Researcher: How does a small helical binder cover a site where greasy patches sit among acidic side chains, histidines and exposed loop backbone? The target is a mycothiol-dependent maleylpyruvate isomerase metal-binding domain-containing protein from Actinomycetota.

Target sequence: MDSVTALERAYESMRNATADLGPAQMTAPSQCDGWDVKTLLNHVFGVGWMFTLVNQGQALGEDSGDVVGTDPALACREVAAANIAAWKIDGAFDGDRTYPFGSFPAPRALLINVGEIAVHAWDVAKSTGQDASIDSGVAALLWDFYNSLPLEAFREHGAFGPVVPVPESAPVADRVLGLIGFQPLAVRAA

Starting binder: SFEEDKKEIEEFIKELKENGDYSPESMSELISKLRELLKKYPGEGFKARFLITQVFYARFIFLFLN

The predicted pose of the binder on its target:
Amino acid sequence: MDSVTALERAYESMRNATADLGPAQMTAPSQCDGWDVKTLLNHVFGVGWMFTLVNQGQALGEDSGDVVGTDPALACREVAAANIAAWKIDGAFDGDRTYPFGSFPAPRALLINVGEIAVHAWDVAKSTGQDASIDSGVAALLWDFYNSLPLEAFREHGAFGPVVPVPESAPVADRVLGLIGFQPLAVRAA
Amino acid sequence: SFEEDKKEIEEFIKELKENGDYSPESMSELISKLRELLKKYPGEGFKARFLITQVFYARFIFLFLN
């Protein structure tokens, strides 16, 4: 699966997870310790806008507060359309992409973008009592990407949690989540 | 206040950068401070979006650059 198709599928999962969220679900705890769903969505949609602006050659603004607002479904559709389109422009995969925190080759930046959307879409769904999964093609791409990283150093620095055991016979999506420290096998009550 | 406690975390980040301190212990303390901020002020976490993003991506950069 190419990485732009993976981003499209990750955003489809996020759209489904945000379509019918109510105020009580927005205050629910997420799978990221200390984050409520509103904080998680502001983080992930902010990330989507960051990748968009960098690909457009535009300056990143200051923290503009709430990018989710009162309509999470609309906010998701807007950032998804812009973020996906920004990877389809001519030269989108050429050279490096520079962020406040460093520079990465464009293909690697896209993989980081895909992982953010896909994993947090799973998180929103799980944290709000919905069916939570990652598309199998997206999960296969993320499995290869995450296993290319210095995972023990990432865990030592808190980027990923401790490995959560998942059977080798489980779907690759569950194995990806366990690899980076999320519990795929327990359903969180809403 | 939320803004005062958020500013204290921003100053902690500045101190770590000035000292070149990217140790696992200091990164774990930074993450703990962020969690405590978010837990102390329920519903205000969205106001720390840029700070959260800095902490998240700083961990990637430190590992890739070092």
């Amino acid at each position: 699966m190419d990485s732009v198709t993976a981003l499209e599928r990750a955003y489809e999962s996020m759209r489904n997870a945000t379509a019918d969220l109510g105020p009580a679900q927005m205050t629910a705890p997420s799978q990221c310790d200390g984050w409520d769903v509103k904080t998680l969505l502001n983080h992930v949609f902010g990330v989507g806008w960051m990748f968009t602006l960098v690909n457009q050659g535009q300056a990143l603004g200051e923290d503009s507060g709430d990018v989710v607002g009162t309509d999470p479904a609309l906010a998701c559709r807007e950032v998804a359309a812009a973020n996906i389109a920004a990877w389809k422009i001519d030269g989108a995969f050429d050279g490096d992409r520079t962020y406040p925190f460093g520079s990465f080759p464009a293909p690697r930046a896209l993989l980081i973008n895909v992982g953010e959307i896909a994993v947090h879409a799973w998180d929103v769904a799980k944290s709000t009592g919905q069916d939570a999964s990652i598309d199998s093609g997206v999960a296969a791409l993320l499995w290869d990407f995450y296993n290319s990283l210095p995972l023990e150093a990432f865990r030592e620095h808190g980027a990923f949690g401790p490995v959560v055991p998942v059977p080798e016979s489980a779907p690759v999506a569950d194995r990806v989540l366990g690899l980076i420290g999320f519990q795929p096998l327990a359903v969180r009550a809403a | 206040s939320f803004e005062e406690d958020k500013k204290e975390i921003e100053e902690f980040i500045k101190e770590l950068k000035e000292n070149g301190d990217y140790s696992p212990e200091s990164m774990s303390e930074l993450i703990s401070k962020l969690r405590e901020l978010l837990k102390k002020y329920p519903g205000e976490g969205f106001k720390a979006r840029f700070l959260i993003t800095q902490v998240f991506y700083a961990r990637f950069i430190f590992l890739f650059l070092n």

Modeller: It must bury nonpolar surface without stranding polar groups. All structures here, and all gains or losses in binding, are computed rather than measured.

Researcher: The starting binder is our reference, the best design so far. What does Y22→F + R35→M do?

Modeller: Computed binding holds level, so the reference stays. Binder loop position 22 hydrogen-bonds to target H157 through its backbone, which phenylalanine preserves. Methionine in helix 2 gives up arginine's salt bridge to target D33, suggesting that pairing is dispensable here.

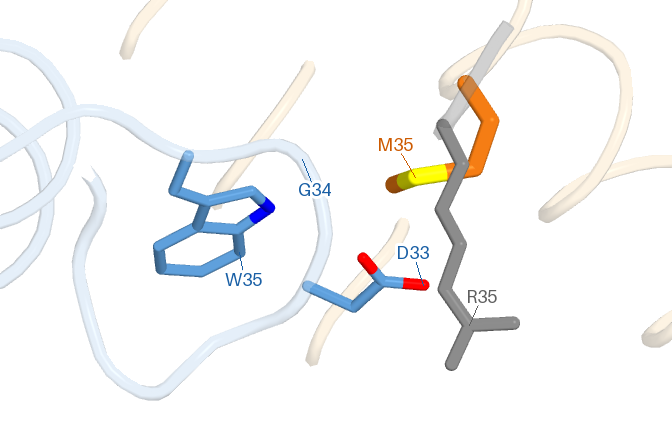
R35→M beside target D33, G34 and W35, with the old side chain gray, the new one orange and target residues blue. The close-ups each come from a single predicted structure, whose polar contacts are dashed; the discussion ignores those that don't recur across predictions.

Researcher: And A58→R + R59→T, in helix 3?

Modeller: Computed binding falls sharply, and the binder cannot be placed reliably. A58 only grazes target F101, while R59 lies against target G158 and A159, hydrogen-bonding to the G158 backbone. Threonine may be too short, or the new arginine too bulky.

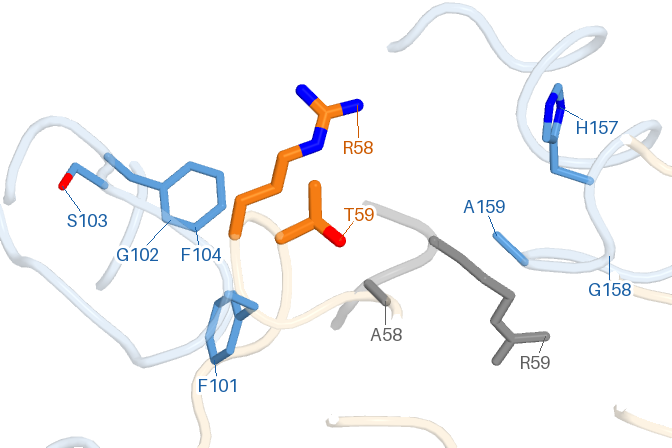
A58→R + R59→T overlaid on the reference pose, near target F101, G158 and A159.

Researcher: L38→Q, in helix 2?

Modeller: The calculation strongly disfavors it and finds no dependable binding mode. Leucine rests on target G34 and W35. A polar amide probably suits that spot, or the binder's own helix packing, poorly.

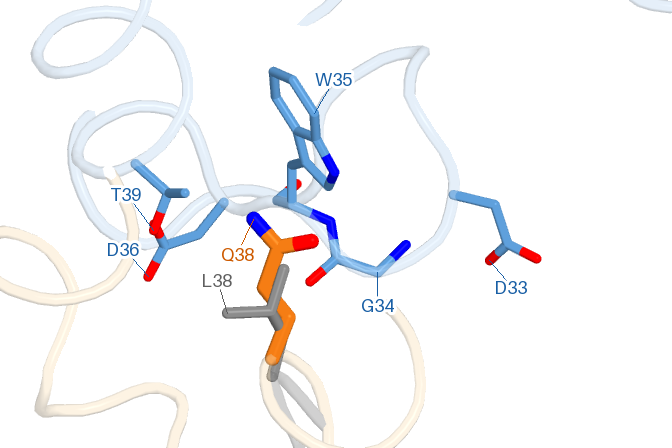
L38→Q overlaid on the reference pose, near target G34 and W35.

Researcher: What about I31→N + L38→N?

Modeller: Computed binding goes down, with the placement again uncertain. I31 contacts target G158, so both substitutions replace a packing hydrocarbon with an amide. Asparagine is also a poor helix former, which may contribute.

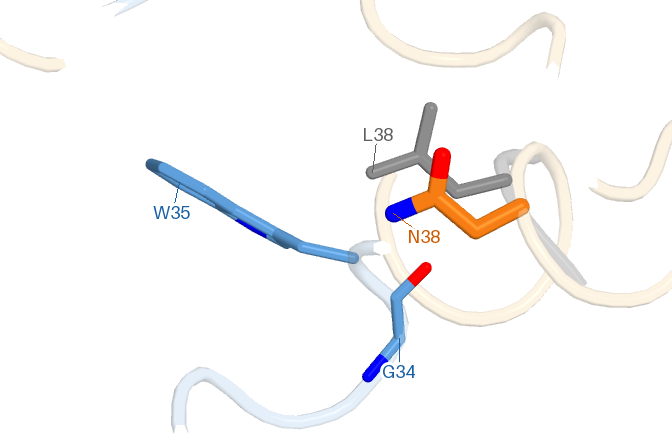
L38→N overlaid on the reference pose, beside target G34 and W35.

Researcher: I31→V + F50→T?

Modeller: Computed binding goes up, and this becomes the reference. Valine withdraws from target G158, and threonine in helix 3 only brushes target D63, where F50 packed and made a backbone hydrogen bond. Binder L38 also loosens its hold. However, binder T53 now meets target H43, and binder Y57 hydrogen-bonds to target E116. The smaller side chains may let helix 3 settle differently, though neither earns individual credit.

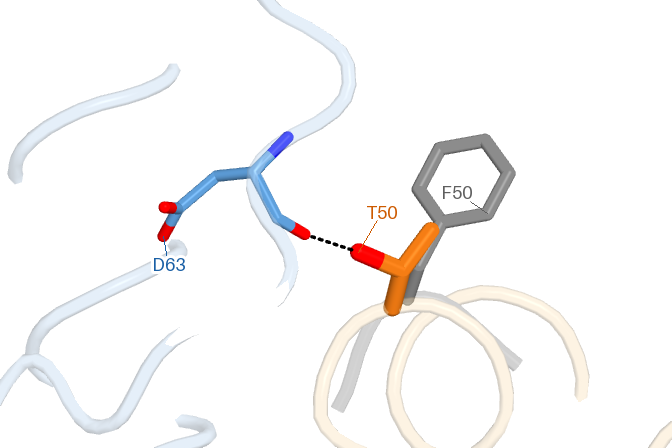
F50→T beside target D63.

Researcher: S23→T + R59→L?

Modeller: This pair is heavily disfavored by the calculation. Binder loop position 23 had little target contact to lose. Leucine keeps only target A159 from arginine's spread across H157, G158 and A159, and its side chain cannot hydrogen-bond to backbone. Binder Y22 also loses its bond to target H157. Removing arginine seems the likelier cause.

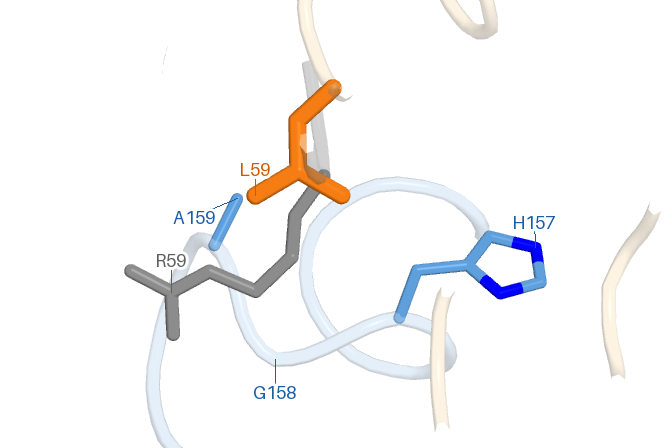
R59→L beside target H157, G158 and A159.

Researcher: F56→L + Y57→I, in helix 3?

Modeller: Computed binding drops. F56 fits against target W35, H43, E116 and H120, whereas leucine just reaches the first two. Isoleucine trades Y57's contacts with target F101 and E116 for target M50. Flat rings probably fill this region better.

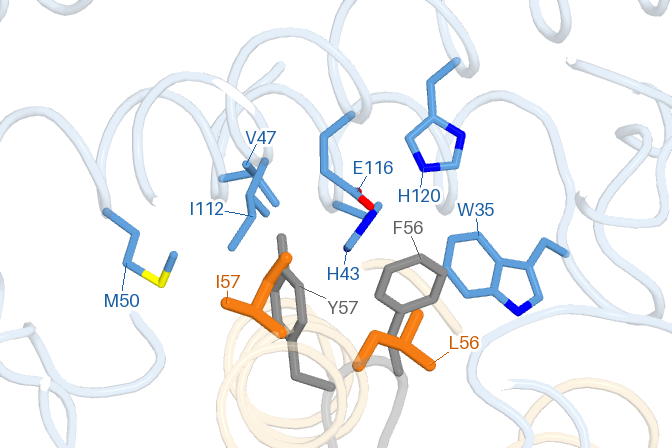
F56→L + Y57→I among target W35, H43, M50, E116 and H120.

Researcher: L38→I + F56→M?

Modeller: The calculation disfavors these. Position 38 stays at the margin of target G34 and W35. Flexible methionine leaves F56's surroundings for target V47 and F101, and binder T53 loses target H43. Hydrophobicity alone appears insufficient at 56.

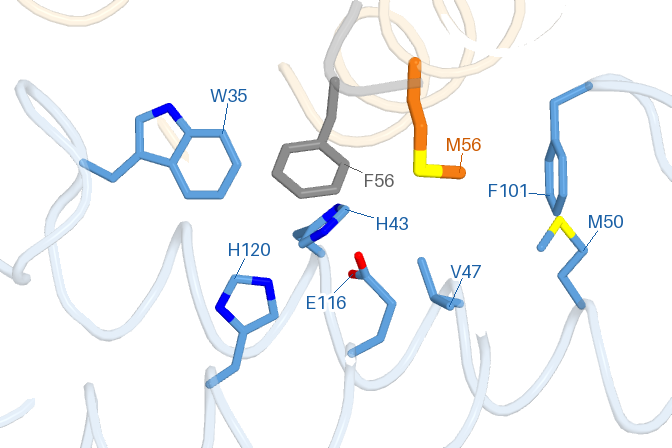
F56→M near target W35, H43, V47 and F101.

Researcher: F46→L + K47→L, early in helix 3?

Modeller: Computed binding plunges, with no trustworthy pose. K47 has no steady partner on the target, but F46 lies across target K38, N42 and D66, its backbone hydrogen-bonding to target T39. Leucine may cover that polar surface less well than a broad ring.

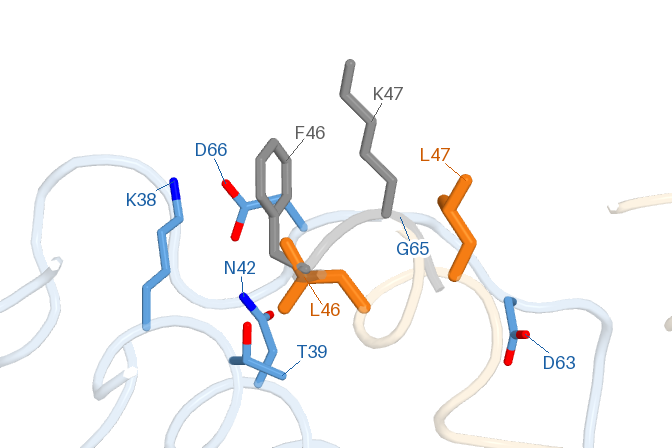
F46→L + K47→L near target K38, T39, N42 and D66.

Researcher: R49→I + F64→Y?

Modeller: Down goes computed binding, steeply, and the docking becomes unreliable. R49 in helix 3 packs against target N42 and V67, pairs with target D63 and hydrogen-bonds to the target G65 backbone. Isoleucine offers neither polar interaction. Tyrosine adds a hydroxyl where the binder's tail meets nonpolar target F104, I112 and F154. Either could be costly.

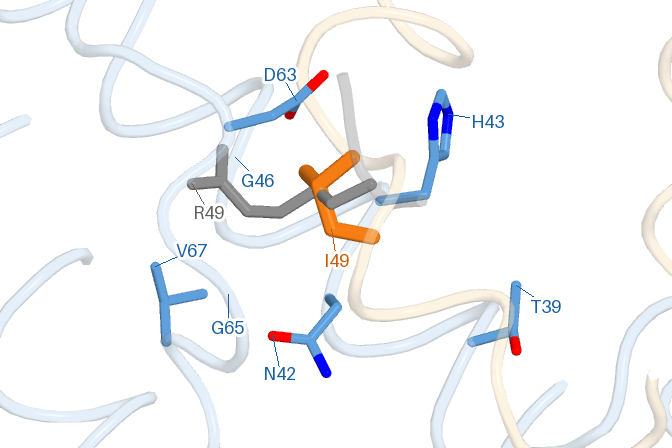
R49→I near target N42, D63, G65 and V67.

Researcher: F46→V + R59→M?

Modeller: The calculation weighs heavily against them and leaves the pose unresolved. Valine removes the ring beside target K38 and N42. Methionine has much of arginine's length but no side-chain donor for the target G158 backbone. Their effects cannot be separated.

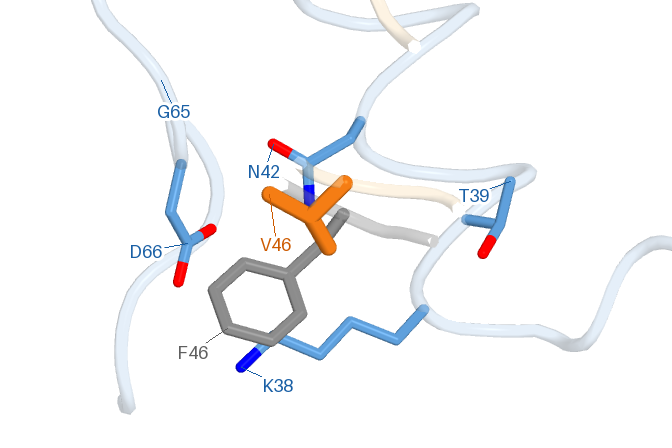
F46→V near target K38, N42 and D66.

Researcher: K47→N + L65→F?

Modeller: Computed binding falls a long way, without a convincing complex. Neither K47 nor the tail residue L65 steadily touches the target, so the contacts do not explain this.

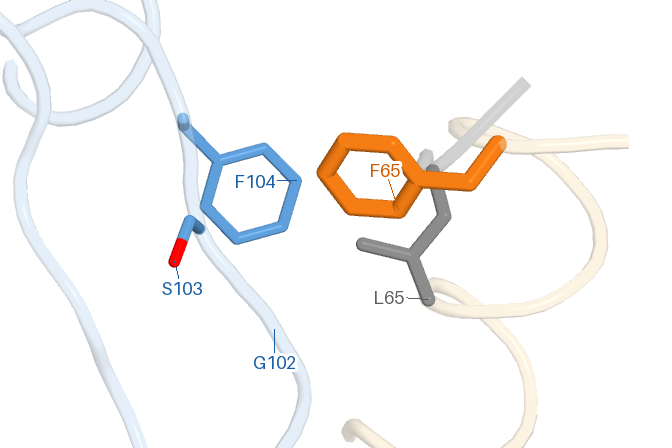
L65→F near target G102, S103 and F104.

Researcher: R35→N + F46→N?

Modeller: The calculation strongly disfavors the combination. N35 loses the salt bridge to target D33, and N46 retains only target D66 among the ring's partners. Since losing that bridge was tolerated earlier, suspicion falls mainly on position 46.

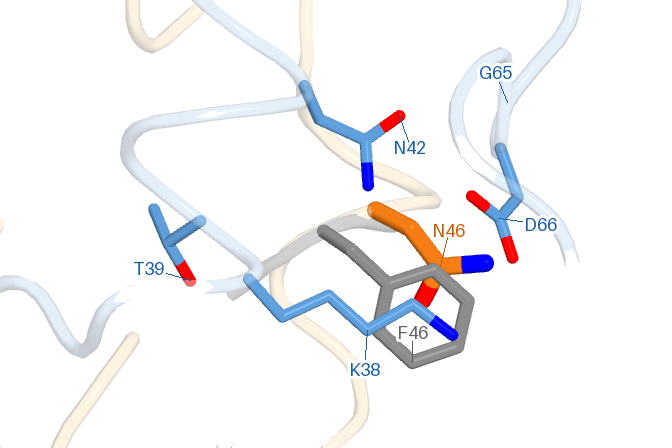
F46→N near target K38, N42 and D66.

Researcher: I61→F, at the end of helix 3?

Modeller: This is favored by the calculation and becomes the reference. Isoleucine contacts only target F101, while phenylalanine spans target P100, F101 and G102. A ring plausibly covers more of this largely nonpolar loop.

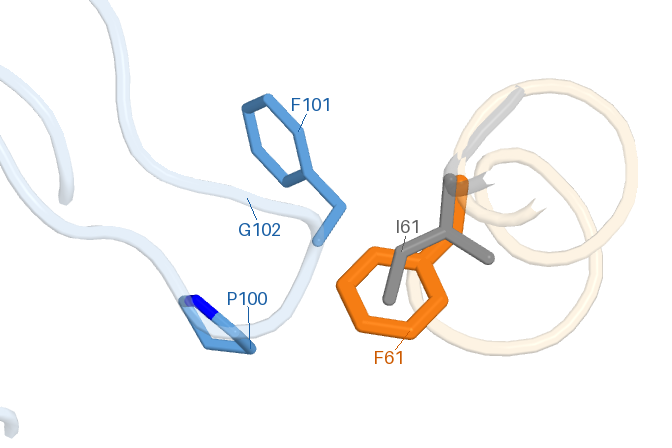
I61→F beside target P100, F101 and G102.

Researcher: M27→H, in helix 2?

Modeller: Computed binding declines. Histidine sits more closely against target H157 than methionine does, but binder R35 loses its bridge to target D33 and binder T53 loses target H43. The local gain may come at the expense of the wider fit.

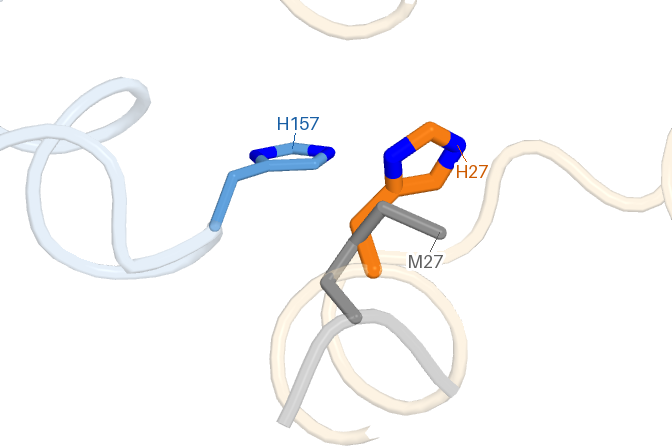
M27→H beside target H157.

Researcher: S23→I + F46→I?

Modeller: Computed binding goes far down, and no pose is reliable. S23 only skims target H157, whereas isoleucine at 46 removes the ring spanning target K38, N42 and D66. That echoes the other replacements of F46, though each has a companion substitution.

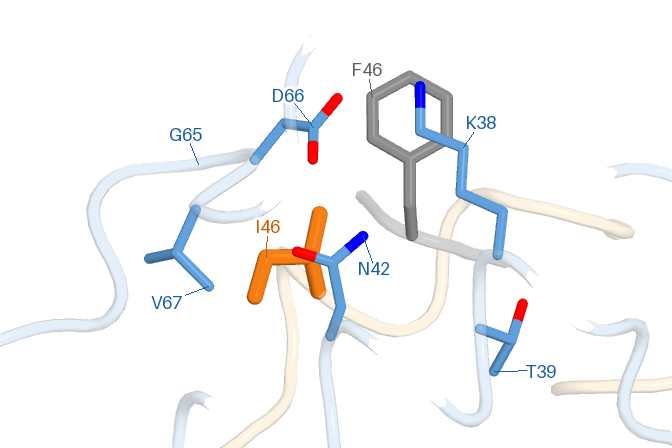
F46→I near target K38, N42 and D66.

Researcher: F61→Y?

Modeller: The calculation disfavors it. Tyrosine keeps target F101 but loses P100 and G102, while binder F56 slips off target H120 and binder T53 off target H43. The added hydroxyl probably fits this loop poorly and shifts the helix.

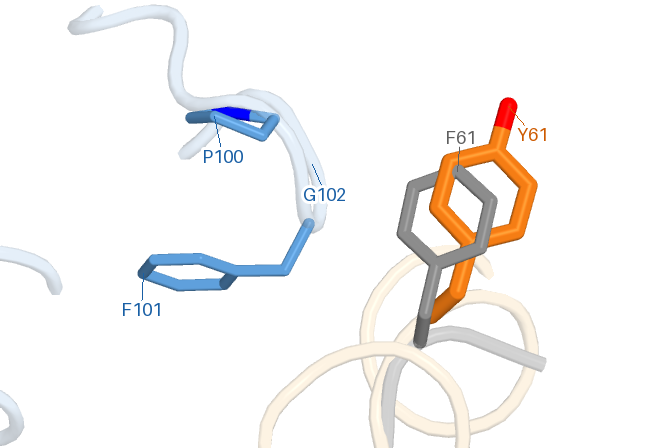
F61→Y beside target P100, F101 and G102.

Researcher: Y57→F + L63→K?

Modeller: Computed binding rises, making this the reference. F57 gives up the hydrogen bond to target E116 but still packs there and on target F101, adding target V47. In the binder's tail, lysine leaves target A153 and F154, and binder F61 takes over target F104 from binder F64. Better nonpolar packing at 57 and a more solvent-friendly 63 could both contribute.

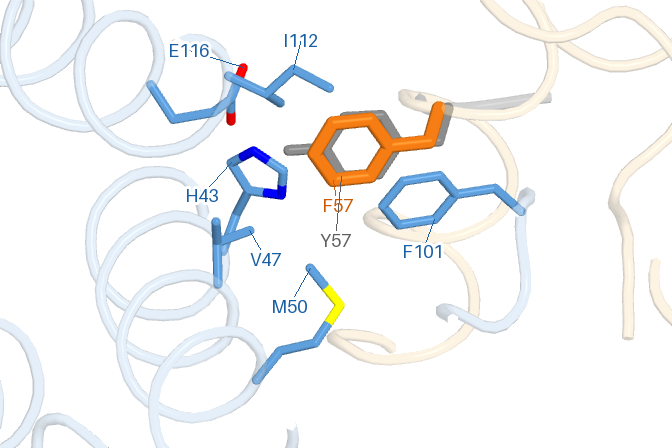
Y57→F among target V47, F101 and E116.

Researcher: Which design is best overall?

Modeller: That one, carrying I31→V + F50→T + Y57→F + I61→F + L63→K. Its computed binding is far above the start's, and its interface is predicted confidently.

Final binder: SFEEDKKEIEEFIKELKENGDYSPESMSELVSKLRELLKKYPGEGFKARTLITQVFFARFFFKFLN

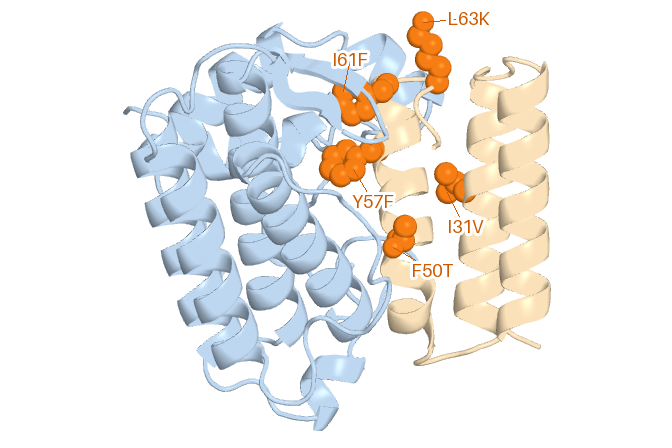
The final complex, with the target pale blue, the binder pale orange and side chains differing from the start as orange spheres.

Researcher: So what does this target want from a binder?

Modeller: The predictions favor an aromatic-rich helix 3. Phenylalanine suits binder position 46 against target K38 and N42, 56 against target W35, H43 and H120, and 57 and 61 around target F101. Binder F60 and F62 cover target F154, though neither is varied here. Arginines at 49 and 59 supply long side chains that hydrogen-bond to target backbone at G65 and G158, and binder T53 bonds to target H43. Smaller residues at 31 and 50 are favored as a pair, as is lysine at 63 alongside F57.

The predictions argue against amides at 38, histidine at 27 and tyrosine at 61. They also discourage replacing the rings at 46 and 56 or the arginines at 49 and 59, although that evidence comes entirely from paired substitutions.